How an antibody Fv meets the glycine cleavage system protein H

The target is glycine cleavage system protein H from Bacteroidota, possibly one domain of it. H proteins carry the aminomethyl intermediate between the other enzymes of glycine breakdown on a lipoyl arm.

Target sequence: MIYYTTSHEWIHFQTIEATIGITSFRLAGVKQIKGIEFVRVYGFKKRREVLANIQFDNSRFQVRMPVDGNIISINDVDLLVSQNLLLTRPESEGWLVKILVSQPCPRTGLIPLEEYNSIIPLDQKGFPR

The site mixes oily and acidic surface. A helical stretch offers D76, V77, D78, V81 and L85; strands add E17, G43, N70, I71, I72, I74, L100 and V101; loops bring I16, Y42, S82, E93 and Q103. The binder is an antibody Fv, with its heavy chain called VH and its light chain VL. Each chain is numbered straight through from its first residue.

Starting design: VH: EVQLQESGPSLVKPSQTLSLTCSVTGDSVSSNQWSWIRKFPGNKLEYMGYISSAGKGVYHPSLKSRISITRDTSKNQYYLQLNSVTTEDTATYYCASKNLYVWGAGTTVTVSS VL: DIVLTQSPATLSVTPGDSVSLSCRASQSVGVNLHWYQQKSHESPRLLIKYINYLESGIPSRFSGSGSGTDFTLSINSVETEDFGMYFCQQSPSKLYTFGGGTKLEIK

Predicted complex (target, then binder):
């Protein structure tokens, strides 16, 4: 089951694990990724802690934890070799991290696709922190 | 359901190249990451490396000069090549998903004259 | 490389006994410690992931515990189907490592 945040993270829950990335909408109009910095990626992070900084064109934005969890994997090999993967397949092979989800896992701030689609034009500039 | 099956020679001579195939069913070889592992006589397991979703091989440093992991998306297969084998490469070879949740049955390869 | 040291190398028991298998890591692996069973002529089977999460289909007599560098696989009331090799495996390194294994055998 895939959920979204109003700051343009997606999360795909796979039992006790989850995969996290950014939406294609967040990257709309981006021509080149200049860099991806994963921030203190092993160990526990709370919801809204920064997990990565993404540099593109003349801008950057922060990707934040959708939920509490332990980062157990980062997609550094594929994204380092082909940063185009983040632009072309951000919601599949362009994932950023995998986590072990906290137990219990409150899903505060997660919204389904239909609700995410209803807010995209209004919120895209309001969430980068 | 994902299934993995190794195939290749059971006997390889020293200094030759060991070539193994893993056939993947129930998933696309390009939509996941896939590993090769071997078990030596004496029950020691060695993680040899994996192929990433973008097709990049990542290898154990001790093997890096001799190993290649590649794939063929049209056949839904991925491959191990190990060059310049010695008798110390005699092992049972397994393919597995990167997370090691799904394993093939294994194929025993003996390196001898 | 993260070295995983398993002890004992061999554990001889009678069905019905309860046992504990040890795995020690050369540096902290956090929660990224997993346990596999391998019976003769079979491939490894995942038993426990992330220290203490039992894999689907694994009997509840298996359990895992520990933290950081010291981990334990426990089998409460060993059954005849449980005999074989047991390996721990770490996953925070990009290139995983396995412990040397513990052989569980019938006394």
């Amino acid at each position: 089951m895939i959920y979204y945040t109003t700051s343009h993270e997606w999360i795909h829950f796979q039992t006790i694990e989850a995969t996290i990335g950014i939406t294609s909408f967040r990257l709309a109009g981006v021509k080149q990724i200049k860099g991806i910095e994963f921030v203190r990626v092993y160990g526990f992070k709370k919801r809204r802690e920064v997990l990565a900084n993404i540099q593109f064109d003349n801008s950057r934005f922060q990707v934040r934890m959708p939920v509490d969890g332990n980062i157990i994997s980062i997609n550094d090999v594929d994204l380092l070799v082909s940063q185009n993967l983040l632009l072309t397949r951000p919601e599949s092979e362009g994932w950023l991290v995998k986590i072990l989800v906290s137990q219990p896992c409150p899903r505060t701030g997660l919204i389904p696709l239909e609700e995410y689609n209803s807010i995209i034009p209004l919120d895209q500039k309001g969430f980068p922190r | 359901e994902v299934q993995l099956q190794e195939s290749g020679p059971s006997l390889v001579k020293p200094s030759q190249t060991l070539s193994l195939t893993c056939s993947v069913t129930g998933d696309s070889v390009s939509s996941n990451q896939w590993s090769w592992i071997r078990k030596f006589p004496g029950n020691k397991l060695e993680y040899m490396g994996y192929i990433s979703s973008a097709g990049k091989g990542v290898y154990h440093p001790s093997l890096k000069s001799r190993i290649s992991i590649t794939r063929d998306t049209s056949k839904n297969q991925y491959y191990l090549q190990l060059n310049s084998v010695t008798t110390e490469d005699t092992a049972t070879y397994y393919c597995a998903s990167k997370n090691l949740y799904v394993w093939g049955a294994g194929t025993t390869v003996t390196v001898s004259s | 490389d993260i070295v995983l040291t398993q002890s004992p190398a061999t554990l001889s028991v009678t069905p019905g006994d309860s046992v504990s298998l040890s795995c020690r890591a050369s540096q902290s692996v956090g929660v990224n410690l997993h346990w596999y069973q391998q019976k003769s002529h079979e491939s490894p089977r995942l038993l426990i992931k992330y220290i203490n999460y039992l894999e689907s289909g694994i009997p509840s007599r298996f359990s895992g515990s520990g933290s950081g560098t010291d981990f334990t696989l426990s089998i409460n009331s060993v059954e005849t189907e449980d005999f074989g090799m047991y390996f721990c495996q770490q996953s925070p390194s990009k290139l995983y490592t396995f412990g040397g294994g513990t052989k569980l055998e019938i006394k």

In the starting model, CDR-H2 of VH lies along the helical stretch: S52, S53 and A54 hydrogen-bond to D78, while K56 and V58 pack near V77. VH Y101, in CDR-H3, hydrogen-bonds to E17. On VL, Y50 and Y53 cover I16 and L100, V31 packs on N70 and L100, and K94 forms a salt bridge with D76. Structures and outcomes here are all model predictions, so laboratory measurements could tell a different story.

What happens when a bare spot in CDR-L1 gains a large aromatic side chain? The mutation is VL G30->Y, and G30 has no steady contact with the target.

Prediction: computed binding goes up, and G30->Y joins the incumbent. Y30 now packs on target Y42 and G43, while VL N32 gains packing on I72 and VL P92 on Y42. The likely reason is size: a broad ring can cover surface that glycine leaves open.

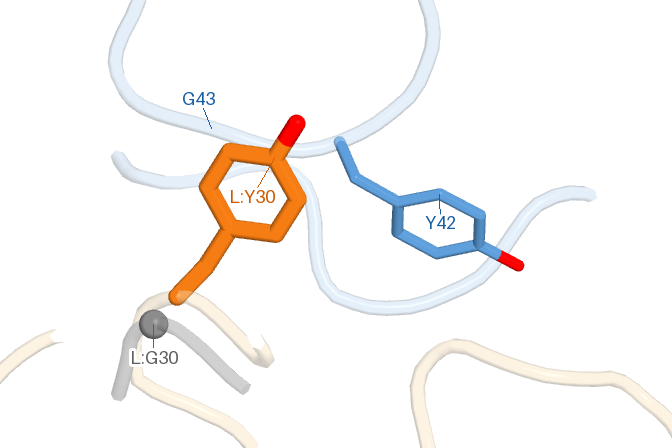
VL G30->Y beside target Y42 and G43, with the old side chain gray, the new one orange and the target's residues blue. The close-ups each come from a single predicted structure, whose polar contacts are dashed; only those that persist from model to model count as bonds in the text.

Can a different nonpolar residue do better next to Y42? In CDR-L3, VL P92 packs on Y42 and hydrogen-bonds to it through its own backbone. The mutation is P92->I.

Prediction: the new design ranks higher, so P92->I is carried forward too. I92 keeps both contacts with Y42, and VH V58 loses its packing on V77. The modelled contacts don't explain the gain.

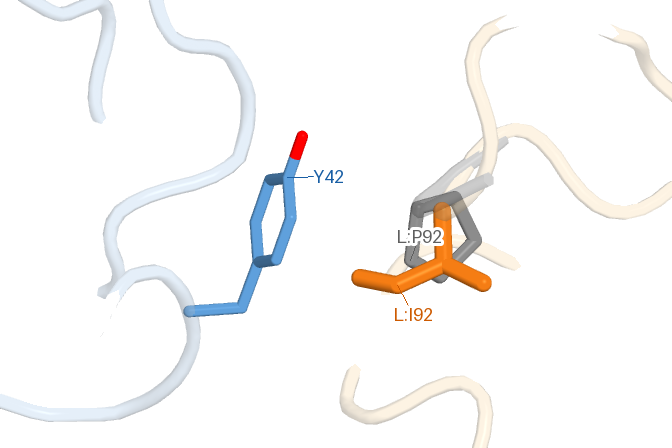
VL P92->I beside target Y42.

Does one extra methyl group matter in CDR-H1? The mutation is VH S31->T, at a position with no steady target contact.

Prediction: computed binding stays level, and the incumbent keeps S31. T31 finds no steady contact either. The backbone hydrogen bond from VL I92 to Y42 disappears, with no visible effect on the ranking.

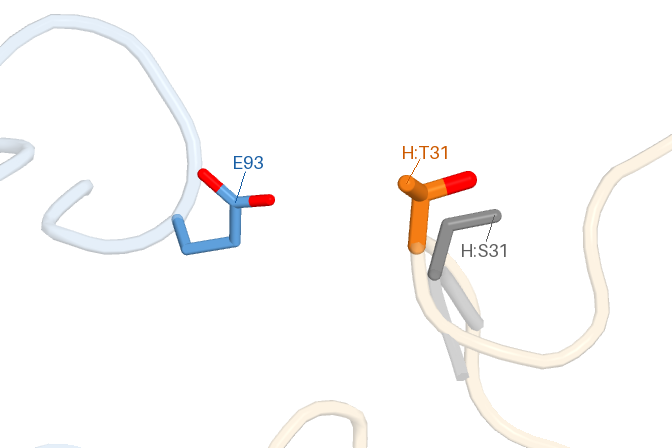
VH S31->T, with target E93 drawn nearby.

What if three tyrosines change together? VH Y50->W is in CDR-H2, where Y50 only grazes V77. VL Y50->F and VL Y53->R are in CDR-L2. VL Y50 hydrogen-bonds to E17 and packs on E17, I72 and L100; VL Y53 packs on I16 and L100.

Prediction: this design roughly ties with the incumbent, which stays unchanged. W50 packs on V77. F50 keeps its predecessor's packing but not the hydrogen bond, and R53 holds I16 but not L100. Elsewhere, VL K49 swaps its packing on I16 for a salt bridge with E17, VH S53 hydrogen-bonds to D78, VH Y101 packs on E17, and VL K94 loses a hydrogen bond to the backbone of I74. Gains and losses may offset each other, but the trio can't be separated.

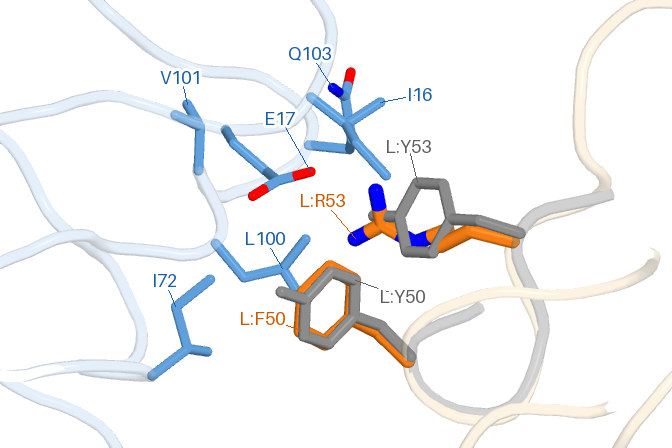
VL Y50->F and Y53->R near target I16, E17, I72, L100, V101 and Q103.

Is a bulkier CDR-H2 a fair trade for a lysine in CDR-L3? The mutations are VH S53->Y, VL V31->M and VL K94->S. S53 makes a backbone hydrogen bond to D78, and V31, in CDR-L1, packs on N70 and L100. K94 forms a salt bridge with D76 and hydrogen-bonds to the backbone of I74.

Prediction: the combination is predicted to weaken binding, and none of it is kept. Y53 retains the backbone bond and adds packing on D78, E93 and W95; M31 covers the same residues as V31. S94 has no steady contact. VH Q33 gains a hydrogen bond to D78, but VH A54 loses its packing there, and VL Y50 loses both its contacts with E17. Losing a positive charge opposite D76 probably hurts, though no single mutation can be blamed.

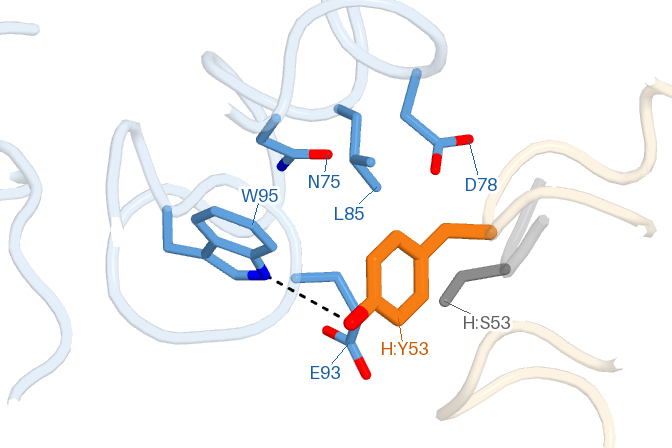
VH S53->Y near target N75, D78, L85, E93 and W95.

Does CDR-L2 care about a residue that faces away from the target? VL N52 makes no steady contact, and the mutation is N52->S.

Prediction: little changes in computed binding, and N52 remains. S52 makes no steady contact either, which fits a position outside the interface.

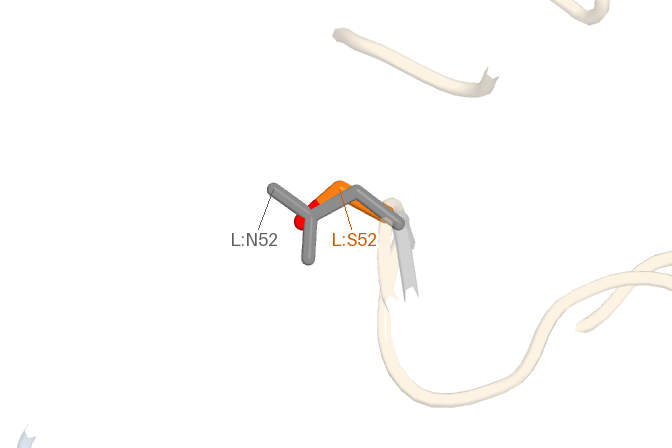
VL N52->S, with no target residue close enough to be drawn.

Can added charge in VH pair with leucines in VL? The mutations are VH S52->R, VL Y30->L and VL Y50->L. S52 hydrogen-bonds to D78, Y30 packs on Y42 and G43, and Y50 packs on E17, I72 and L100 with a hydrogen bond to E17.

Prediction: the trio is predicted to diminish binding sharply, and the incumbent stands. R52 gains a salt bridge with D78, yet S53 and A54 lose their backbone hydrogen bonds to that residue, and A54 its packing. L30 reaches only Y42, and L50 keeps the packing without the hydrogen bond. Losing two aromatic rings may contribute, but the shares can't be divided.

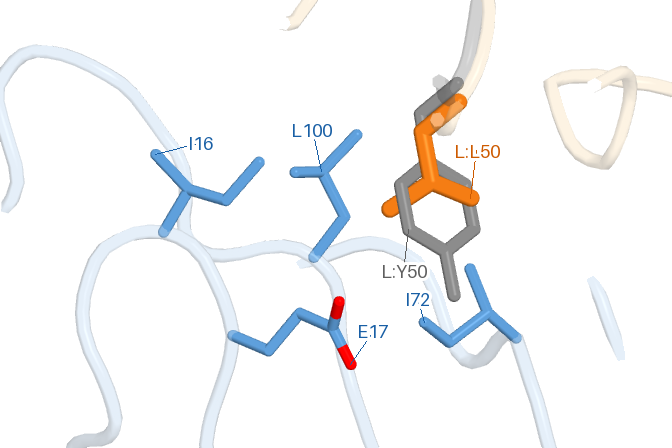
VL Y50->L near target I16, E17, I72 and L100.

What does a negative charge do at VL position 50? This design carries one mutation, Y50->E, replacing the tyrosine that packs on E17, I72 and L100 and hydrogen-bonds to E17.

Prediction: computed binding goes down steeply, so Y50 stays. The model can't place this variant reliably, so its contacts can't be read. An acid near the acidic E17 would likely be repelled, and the aromatic ring is gone as well.

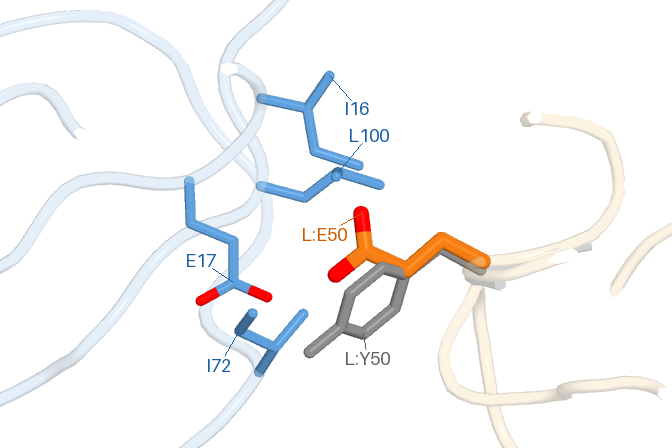
VL Y50->E laid onto the earlier design's pose, near target I16, E17, I72 and L100.

Can the side chain beside Y42 be trimmed slightly? VL I92 packs on Y42 and hydrogen-bonds to it through its backbone. The mutation is I92->V.

Prediction: the two designs rank about equal, and the incumbent retains I92. V92 makes the same contacts, which suggests that either branched, oily side chain suits this spot.

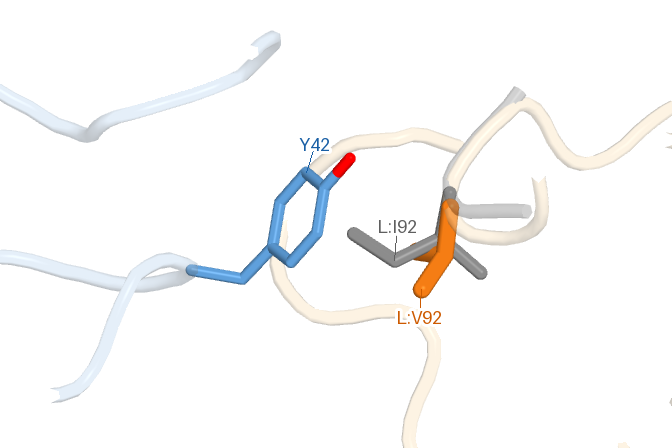
VL I92->V beside target Y42.

Does the framework lysine near I16 need its charge? VL K49 packs on I16, and the mutation is K49->V.

Prediction: no clear shift appears, and K49 is kept. V49 only skims I16. The hydrogen bond from VH Y101 to E17 and the backbone bond from VL I92 to Y42 are both absent. The level result suggests the charge at position 49 isn't essential.

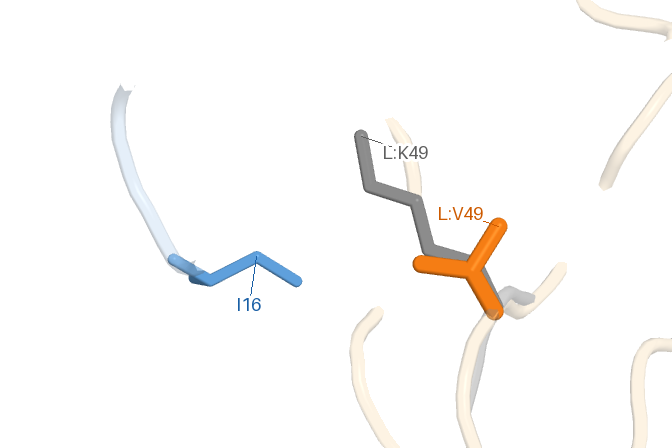
VL K49->V beside target I16.

What if CDR-H2 becomes oilier while CDR-L1 turns polar at one position and aromatic at another? The mutations are VH A54->V, VL Y30->N and VL L33->F. A54 packs on D78 and makes a backbone hydrogen bond to it. Y30 packs on Y42 and G43, and L33 has no steady target contact.

Prediction: the set is predicted to strengthen binding, and all three mutations enter the incumbent. V54 packs on D78 and L85 but gives up the backbone bond. N30 hydrogen-bonds to N70 and to the backbone of I71, while F33 still makes no steady contact. VL Y50 gains packing on I16, and I92 loses its backbone bond to Y42. New polar bonds and a larger oily contact could both help, but the credit is shared.

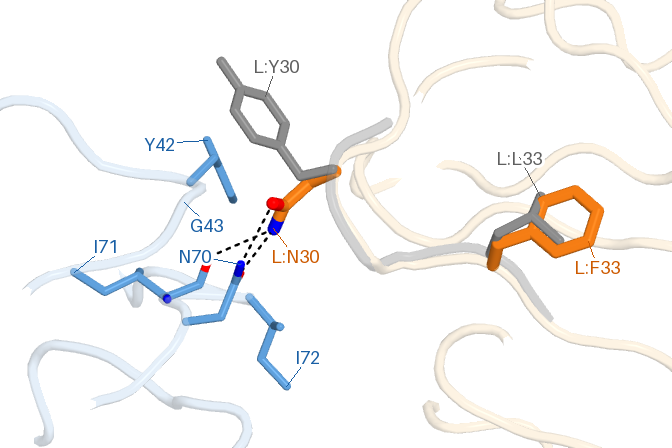
VL Y30->N and L33->F near target Y42, G43, N70, I71 and I72.

Do two of those positions tolerate a return to their earlier residues, alongside a change in CDR-L3? The mutations are VH V54->A, VL N30->Y and VL K94->S. V54 packs on D78 and L85, and N30 hydrogen-bonds to N70 and the backbone of I71. K94 forms a salt bridge with D76, hydrogen-bonds to the backbone of I74 and packs on V77.

Prediction: this design ranks lower, so V54, N30 and K94 stay. A54 recovers its backbone bond to D78, Y30 packs on Y42 and G43 again, and VH V58 packs on V77. S94 holds nothing steadily. Loss of the lysine's charge is a plausible factor, though not an isolated one.

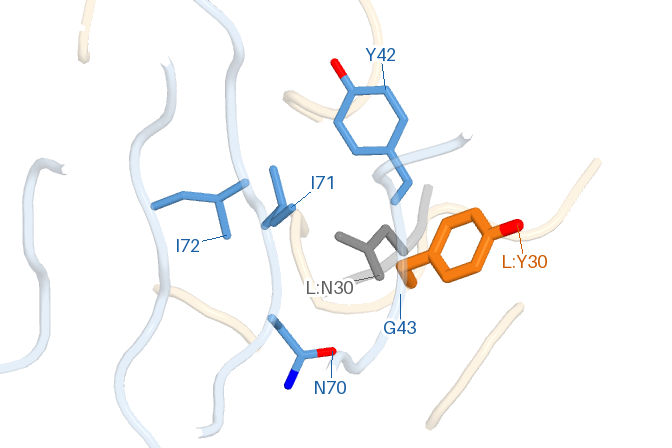
VL N30->Y near target Y42, G43, N70, I71 and I72.

Can CDR-H2 take both a lysine and an isoleucine? The mutations are VH S52->K, VH S53->I and VL Y50->L. S52 hydrogen-bonds to D78, and S53 just grazes D78 and E93. Y50 packs on I16, E17, I72 and L100 and hydrogen-bonds to E17.

Prediction: the mutations are predicted to destabilize the complex, and the incumbent holds. K52 forms a salt bridge with D76 and packs on L79; I53 packs on L79 and E93. V54 moves its packing from D78 and L85 to L79, and K56 loses V81. L50 keeps E17, I72 and L100 but loses I16 and the hydrogen bond. The missing aromatic ring may matter, but the three effects remain tangled.

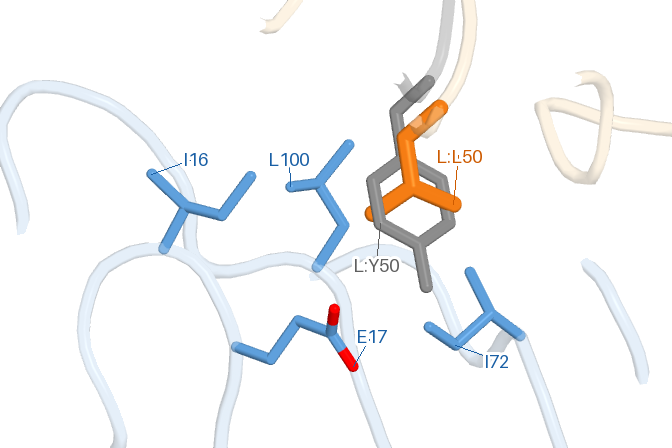
VL Y50->L near target I16, E17, I72 and L100.

Does a longer polar side chain at VL position 93 find a partner? S93, in CDR-L3, has no steady target contact, and the mutation is S93->Q.

Prediction: computed binding is essentially unchanged, and S93 remains. Q93 makes no steady contact either, so extra length alone seems to bring nothing here.

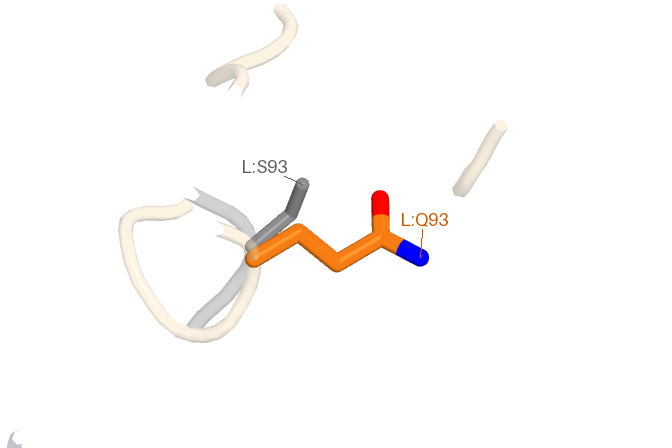
VL S93->Q, with no target residue close enough to be drawn.

How do three VL loops respond to changes at once? The mutations are N32->R in CDR-L1, Y53->H in CDR-L2 and I92->G in CDR-L3. N32 packs on I72 and hydrogen-bonds to its backbone, Y53 packs on I16 and L100, and I92 packs on Y42.

Prediction: computed binding falls a long way, and the incumbent is unchanged. R32 packs on Y42 and I72 without the hydrogen bond, H53 keeps its predecessor's packing, and G92 has no steady contact. N30 loses both hydrogen bonds. In VH, V54 trades L85 for V81, and K56 and V58 pack on V77. Glycine's lack of a side chain probably contributes, but the mutations aren't separated.

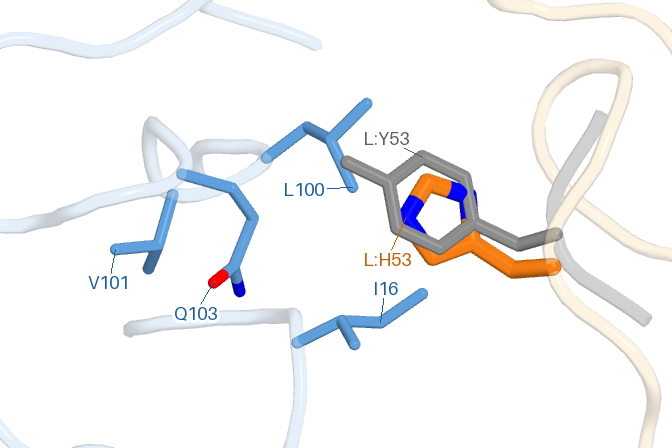
VL Y53->H near target I16, L100, V101 and Q103.

The best design overall is therefore the one with VH A54->V and VL G30->N, L33->F and P92->I relative to the start. It is predicted to bind far better than the starting design.

Final design: VH: EVQLQESGPSLVKPSQTLSLTCSVTGDSVSSNQWSWIRKFPGNKLEYMGYISSVGKGVYHPSLKSRISITRDTSKNQYYLQLNSVTTEDTATYYCASKNLYVWGAGTTVTVSS VL: DIVLTQSPATLSVTPGDSVSLSCRASQSVNVNFHWYQQKSHESPRLLIKYINYLESGIPSRFSGSGSGTDFTLSINSVETEDFGMYFCQQSISKLYTFGGGTKLEIK

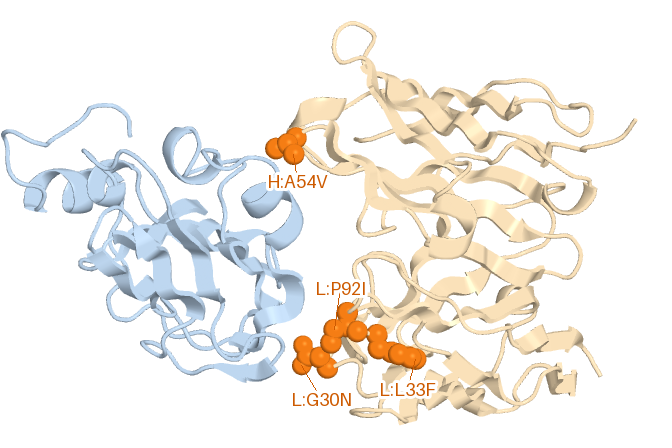
The whole final complex, with the target pale blue, the binder pale orange and the side chains that differ from the start shown as orange spheres.

What does this target want from a binder? The predictions favor an aromatic residue at VL position 50, against I16, E17, I72 and L100. Phenylalanine holds level in a group, leucine appears only in losing groups, and glutamate alone is strongly disfavored. At VL position 92, a branched oily side chain suits Y42: isoleucine beats proline, valine matches isoleucine, and glycine appears in a group that falls far behind.

At VL position 30, tyrosine alone improves on glycine. Asparagine, bonding to N70 and I71, looks better still, but only in company with other mutations. VL K94 is worth keeping opposite D76, since both groups that replace it with serine rank lower. VL N32 deserves similar caution, having been changed only within one poor group.

In CDR-H2, the predictions lean toward a small polar S52 near D78 and a modest oily V54 near L85. Arginine or lysine at position 52 gains a salt bridge, yet both sit in losing groups, as do the bulkier residues tried at position 53. These are leanings, not isolated effects. VH S31 and VL K49, N52 and S93 tolerate the single changes tried, so they offer little leverage. Above all, avoid placing negative charge beside E17, and don't assume that a new salt bridge repays the contacts it disturbs.